Researcher: The target is an eCIS core domain-containing protein from Chloroflexota, with the sequence: MEAHMSKPVQVAEETAEILSRWYGPDLPRRVVVVRGSIVGWLFGLTGQAAVTINGKVHLTPRANDLESKSGIVLLGHELFHVVQQNEMGWAPFIARYVIHWRPTHISDGKRHPMERPAYDRGEEIRASLG

The starting minibinder is: SLEELIEKLADDALDVQNAAEAYENANADGDSSPEEVARLKAALDAAIQNVKDRAKELKKESGRDYLDDLDLDN

Folding the sequences together gives this model.
Amino acid sequence: MEAHMSKPVQVAEETAEILSRWYGPDLPRRVVVVRGSIVGWLFGLTGQAAVTINGKVHLTPRANDLESKSGIVLLGHELFHVVQQNEMGWAPFIARYVIHWRPTHISDGKRHPMERPAYDRGEEIRASLG
Amino acid sequence: SLEELIEKLADDALDVQNAAEAYENANADGDSSPEEVARLKAALDAAIQNVKDRAKELKKESGRDYLDDLDLDN
Repeated sequence: MEAHMSKPVQVAEETAEILSRWYGPDLPRRVVVVRGSIVGWLFGLTGQAAVTINGKVHLTPRANDLESKSGIVLLGHELFHVVQQNEMGWAPFIARYVIHWRPTHISDGKRHPMERPAYDRGEEIRASLG
Repeated sequence: SLEELIEKLADDALDVQNAAEAYENANADGDSSPEEVARLKAALDAAIQNVKDRAKELKKESGRDYLDDLDLDN
């Protein structure tokens, strides 16, 4: 069976400039973003648009173009997780995520303490785009 | 301990990402032998199984089922 071929996604300069207001000039331009990865495919089956594992952002087939408004907001959400994982470390991030996870978060993900600030950041970004 | 199990689960998830990347690269490269591709696929399958096994172990230790929703918004 032929596996998916992951492709690096180049974050456009315009999108990186927008996100630099929140994350500084380096992170939006250095973040590794891929489409078509096995990891992205698996998480797409569960309805997610993206997943960030140890600083690497996997876009699923459900993700819109990163230059669209919704794509910019999505990337801003995932960059917040990159910062969390860089600051805490991957294993401590997962430990805190798992310990606080509750079934009610399936339908209301922003109630999760590790998700709420990422969703809040996404809404700040969305508002700035008018 | 529960903490040790969660840390091992985090390691298992990284193993899946790394094994998936290696398998993907071998398929994209076109220079990898069929034997190497098969080895990398087996390693990926084993890494995925380790996550499943760890999640079952975590369920037994904690009384909670963590695998019902693997899309925990990482």

Modeller: Every structure and effect on binding described here is computed rather than measured.

Researcher: What does I6W+E24Q do to the binder?

Modeller: It is predicted to weaken binding greatly, so the starting design remains the reference. In the binder's first helix, I6 rests against target I94, A95, V98 and I99, while E24 hydrogen-bonds to target S6 and the backbone of I38. The variant cannot be placed reliably, and this pair does not separate added bulk from lost charge.

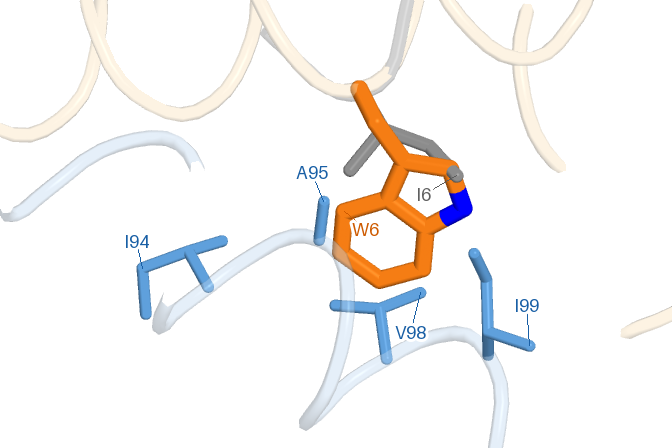
I6W is overlaid on the reference pose near target I94, A95, V98 and I99, with the old side chain gray, the new one orange and target residues blue. Only one of the repeated predictions is pictured each time, with dashes for its possible hydrogen bonds; the text counts only contacts that most of the models share.

Researcher: How does E21Y+E24T compare?

Modeller: It is far inferior by the score. Binder E21, also in the first helix, forms a salt bridge with target K56, which neutral tyrosine cannot replace. Threonine may be too short for E24's hydrogen bonds. No dependable pose emerges, and either change could be responsible.

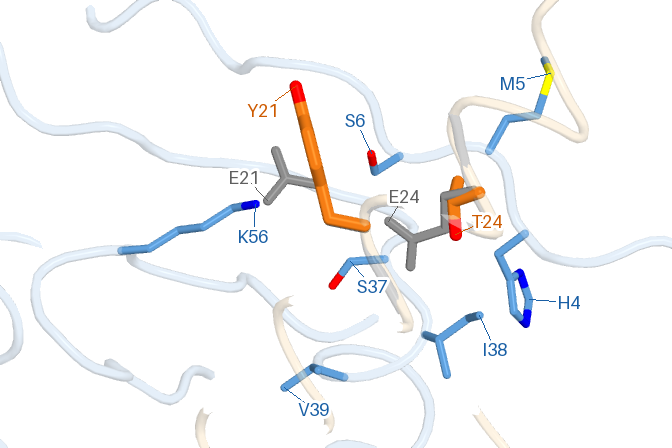
E21Y+E24T is overlaid on the reference pose beside target S6, S37, I38 and K56.

Researcher: And A10G?

Modeller: The predicted effect is negative. Binder A10 nestles against target W90, A91 and I94, with a backbone hydrogen bond to W90. The variant's placement is uncertain, but glycine removes the methyl group and tends to loosen helices, either of which could explain the loss.

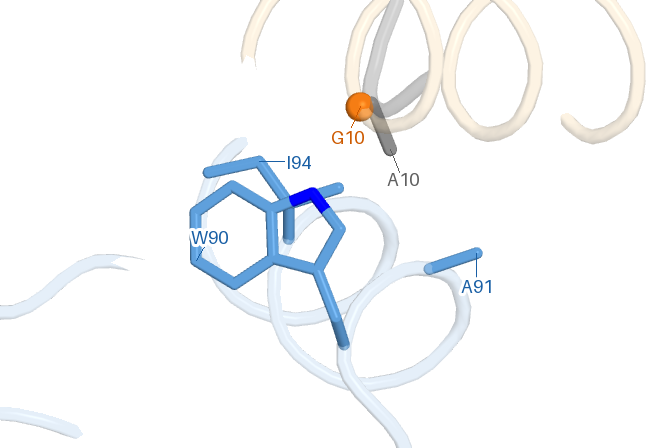
A10G is shown with target W90, A91 and I94.

Researcher: What about D69L, in the third helix?

Modeller: It is predicted to strengthen binding and becomes the reference. The aspartate only grazes target W101 and I106, whereas leucine lies against Y97, V98 and W101. That aromatic, hydrophobic patch probably suits a nonpolar side chain better than a carboxylate, which is costly to take out of water. The pose also shifts, and L44 in the binder's second helix meets target I38.

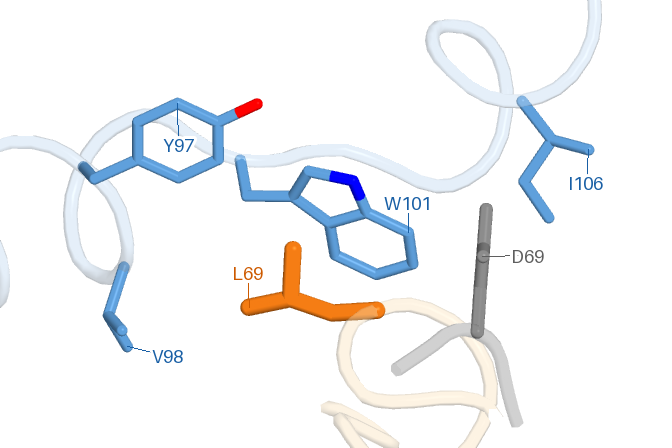
D69L appears among target Y97, V98, W101 and I106.

Researcher: What happens with L14N, in the first helix?

Modeller: The variant is inferior by the score. Leucine contacts target N54 and W90; asparagine hydrogen-bonds to N54 but loses W90. Covering the tryptophan seems to be worth more than the new bond, even with contacts gained by binder Q17 and R64.

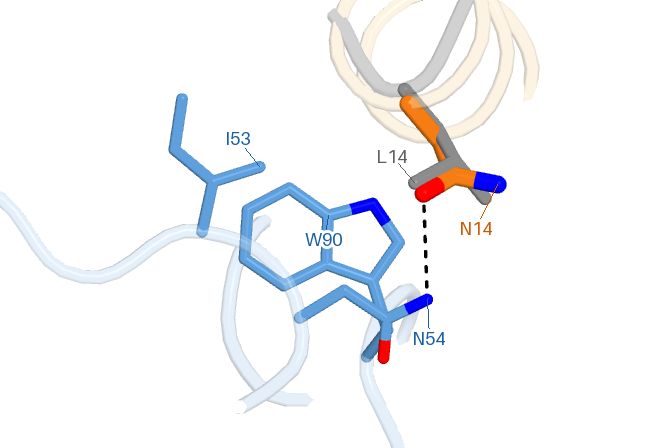
L14N is shown beside target I53, N54 and W90.

Researcher: How does N27A fare?

Modeller: The predicted effect is about neutral, and the reference keeps N27. Neither side chain at this first-helix position makes a lasting contact with the target, which probably explains the indifference.

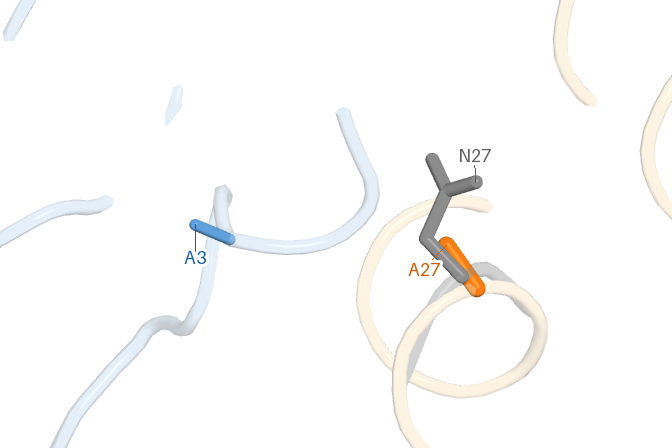
N27A is shown with target A3.

Researcher: And D68E, in the third helix?

Modeller: Predicted binding is essentially unchanged, so the change is not kept. Both acids lean on target I106, and the extra methylene appears to add little.

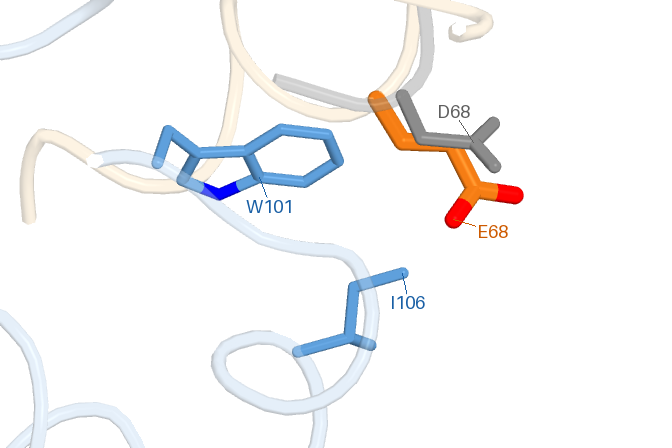
D68E appears beside target W101 and I106.

Researcher: What does E24Q do alone?

Modeller: Its predicted effect is negative. Glutamine stays against target S37 and I38 and keeps the bond to the I38 backbone, but trades the S6 hydrogen bond for one to the G36 backbone. A charged acceptor may suit this site better than an amide. The loss is smaller than with I6W+E24Q, suggesting that the tryptophan contributes there, although the references differ.

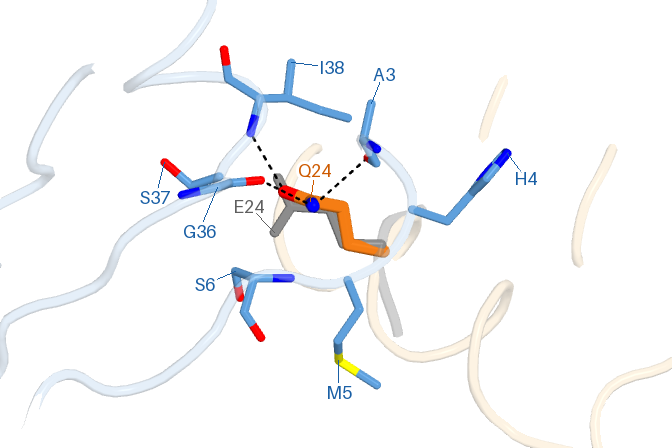
E24Q is shown with target S6, G36, S37 and I38.

Researcher: And E21Y alone?

Modeller: Binding is predicted to weaken sharply, and no reliable pose is found. Losing the salt bridge to target K56 is a likely cause, though the ring may also fit poorly. This change is enough for a large loss without E24T.

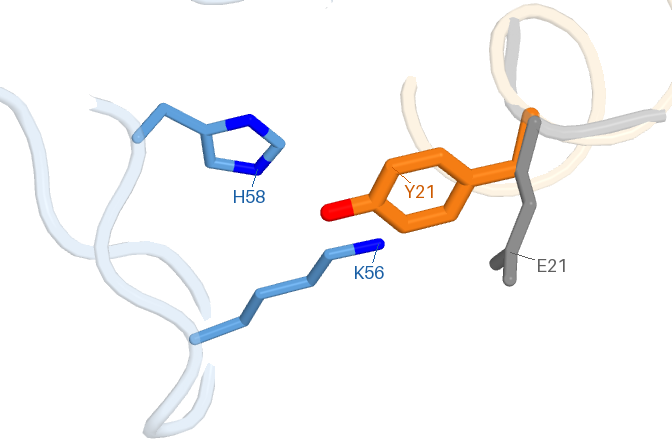
E21Y is overlaid on the reference pose near target K56 and H58.

Researcher: What comes of D68P+D71G?

Modeller: It is superior by the score, and both changes join D69L in the reference. Proline keeps the contact with target I106. Binder D71, in the loop after the third helix, sits against target T46, while glycine only brushes L42 and T46. Elsewhere, binder Q17 gains contact with target K56, and binder R64 with target W101 and R102. Shedding two charges near a largely nonpolar surface may help, as may altered backbone geometry, but neither change can be credited alone.

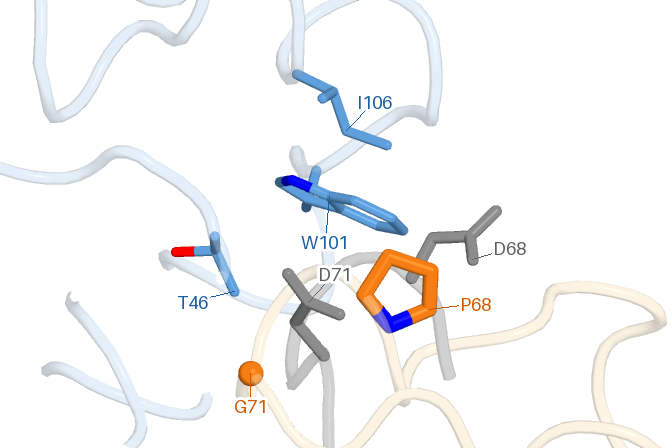
D68P+D71G is shown with target T46, W101 and I106.

Researcher: How about Q17E, in the first helix?

Modeller: It is predicted to weaken binding. Glutamine hydrogen-bonds to target H58 and the I53 backbone, and lies against I53, K56 and H58. Glutamate retains only the H58 bond and the packing against I53. The likely reason is that an amide can donate a hydrogen bond to a backbone carbonyl, while a carboxylate cannot.

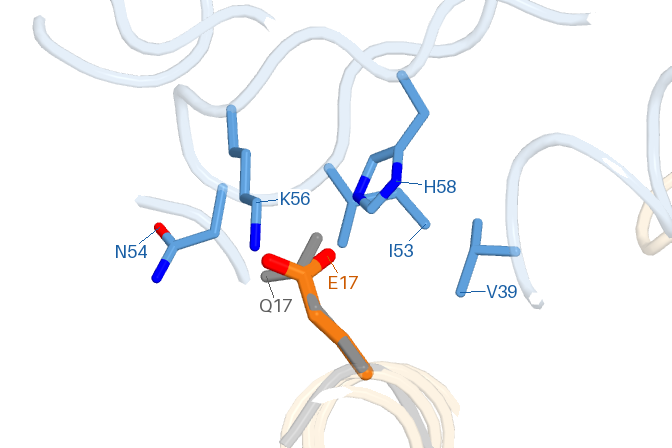
Q17E appears with target I53, K56 and H58.

Researcher: What is the effect of L70R, in the third helix?

Modeller: The predicted effect is negative. Leucine just reaches target F43, and arginine only skims T46, Q48 and Y97. The binder shifts, bringing its L67 onto target W101, but its R64 and Y66 lose their packing there, and R64 also loses it with target R102. This rearrangement may cost more than the local exchange.

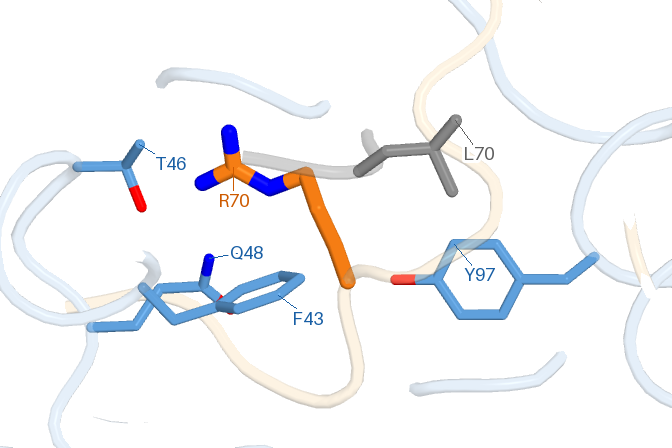
L70R is shown near target F43, T46, Q48 and Y97, with the reference binder overlaid on the variant's pose.

Researcher: What does E24D give?

Modeller: A variant that is inferior by the score. In the current reference, binder E24 lies against target S37 and I38 and bonds to the I38 backbone. Aspartate gives these up and touches target S6 instead. Since the charge is the same, reach appears to matter.

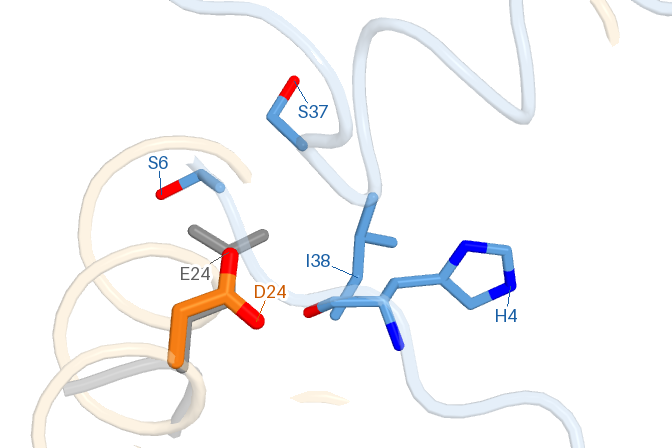
E24D is shown with target H4, S6, S37 and I38.

Researcher: And E24Y?

Modeller: The predicted effect is strongly negative. Without a trustworthy pose, its contacts are unknown. A bulky neutral ring probably cannot reproduce the way glutamate meets the backbone of target I38.

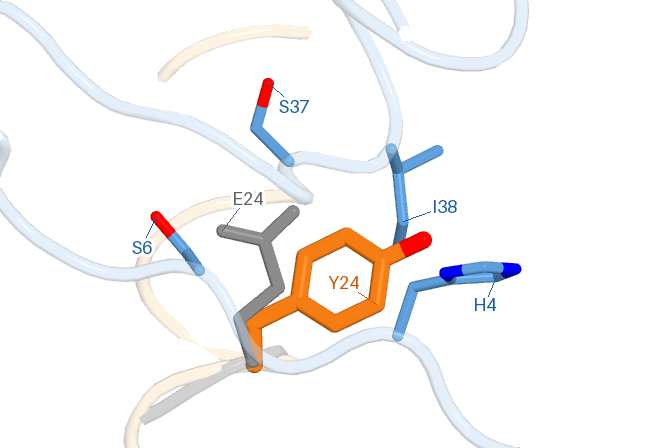
E24Y is overlaid on the reference pose beside target H4, S6, S37 and I38.

Researcher: How does A20L, in the first helix, compare?

Modeller: By the score it is far inferior. Alanine's methyl sits directly against target I38, and leucine probably needs more room than exists there, though the variant's placement is too uncertain to show this.

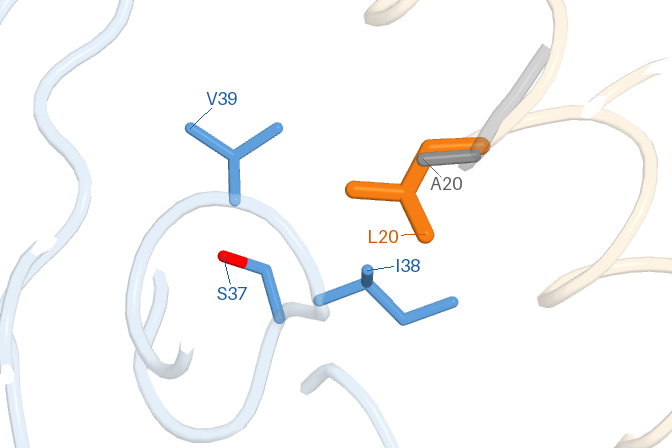
A20L is overlaid on the reference pose near target S37, I38 and V39.

Researcher: What about A20V?

Modeller: It too is predicted to weaken binding greatly. Valine touches target V39 as well as I38, but binder Q17 loses its packing against target K56 and H58. Together with A20L, this suggests a tight spot where extra bulk disturbs the seating of the helix.

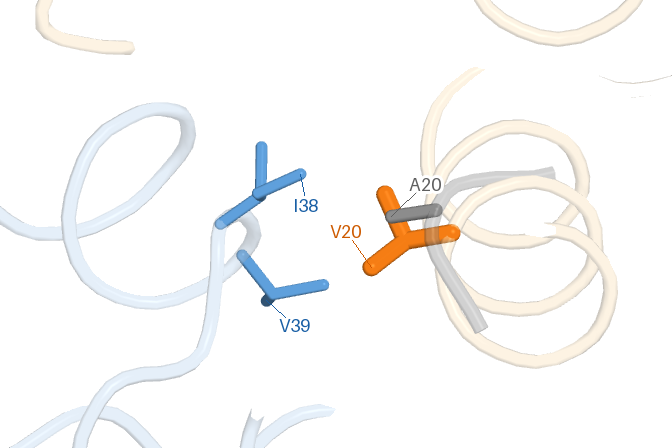
A20V appears beside target I38 and V39.

Researcher: What happens with L14Y+R64L?

Modeller: The predicted effect is large and negative. Tyrosine keeps target N54 but loses W90, as asparagine does. In the loop before the binder's third helix, R64 contacts target W101, R102 and P103, whereas leucine reaches only P103. Removing the positive charge near target R102 apparently does not offset the lost packing, but each change's share is unknown.

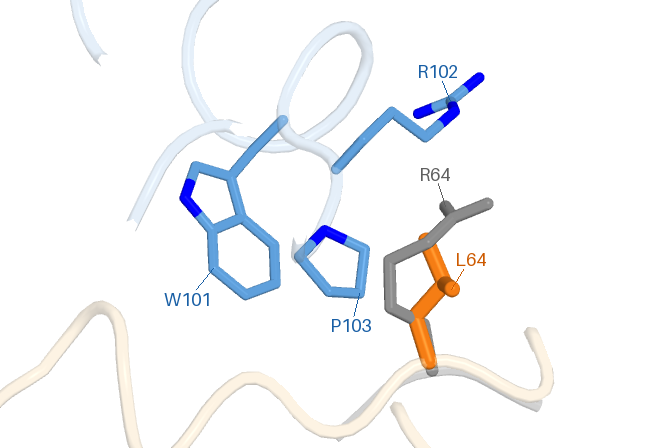
R64L is shown with target W101, R102 and P103.

Researcher: And I6G?

Modeller: The predicted effect is positive, making this the reference. Isoleucine presses against target I94, A95 and V98, which glycine hardly reaches. However, binder L2 now meets target V98 and I99, and binder E7 meets target A91, while binder R64 loses its packing against target W101. Removing the side chain may let the start of the helix settle closer to the target.

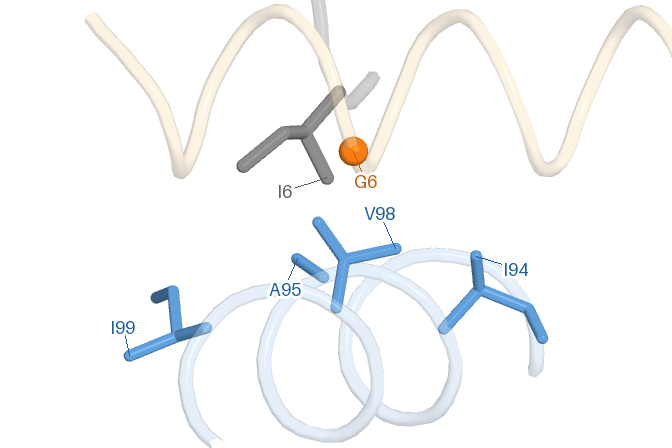
I6G appears with target I94, A95, V98 and I99.

Researcher: Which design is best overall?

Modeller: The one carrying I6G+D68P+D69L+D71G, which is far superior to the start by the score and has a confidently predicted interface. Its sequence is: SLEELGEKLADDALDVQNAAEAYENANADGDSSPEEVARLKAALDAAIQNVKDRAKELKKESGRDYLPLLGLDN

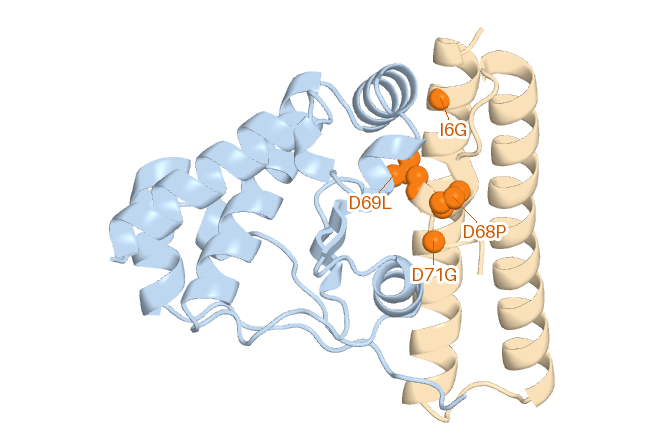
The whole complex shows the target in pale blue and the binder in pale orange, with side chains that differ from the start as orange spheres.

Researcher: What does this target want from a binder?

Modeller: The predictions favor a first helix that fits closely along the target. Binder A10 and L14 cover target W90, with L2 and L9 on the neighboring hydrophobic surface, while binder A20, Y23 and second-helix L44 gather around target I38. Size matters position by position: glycine is favored over isoleucine at 6, alanine over glycine at 10, and alanine strongly over valine or leucine at 20.

The favored polar residues are specific too. Binder Q17 offers an amide to target H58 and I53, binder E21 pairs with target K56, and binder E24 has the charge and length to suit the target's I38 backbone. Even Q17E, E24Q and E24D are predicted to weaken binding, and tyrosine at 21 or 24 does so severely.

Around the third helix, the predictions favor nonpolar contact: binder Y66 and L69 on the patch formed by target Y97, V98 and W101, and binder P68, introduced together with G71, against target I106. They favor keeping binder R64 along target W101 to P103, though it is only varied in a pair, and avoiding aspartate at binder position 69 and arginine at 70.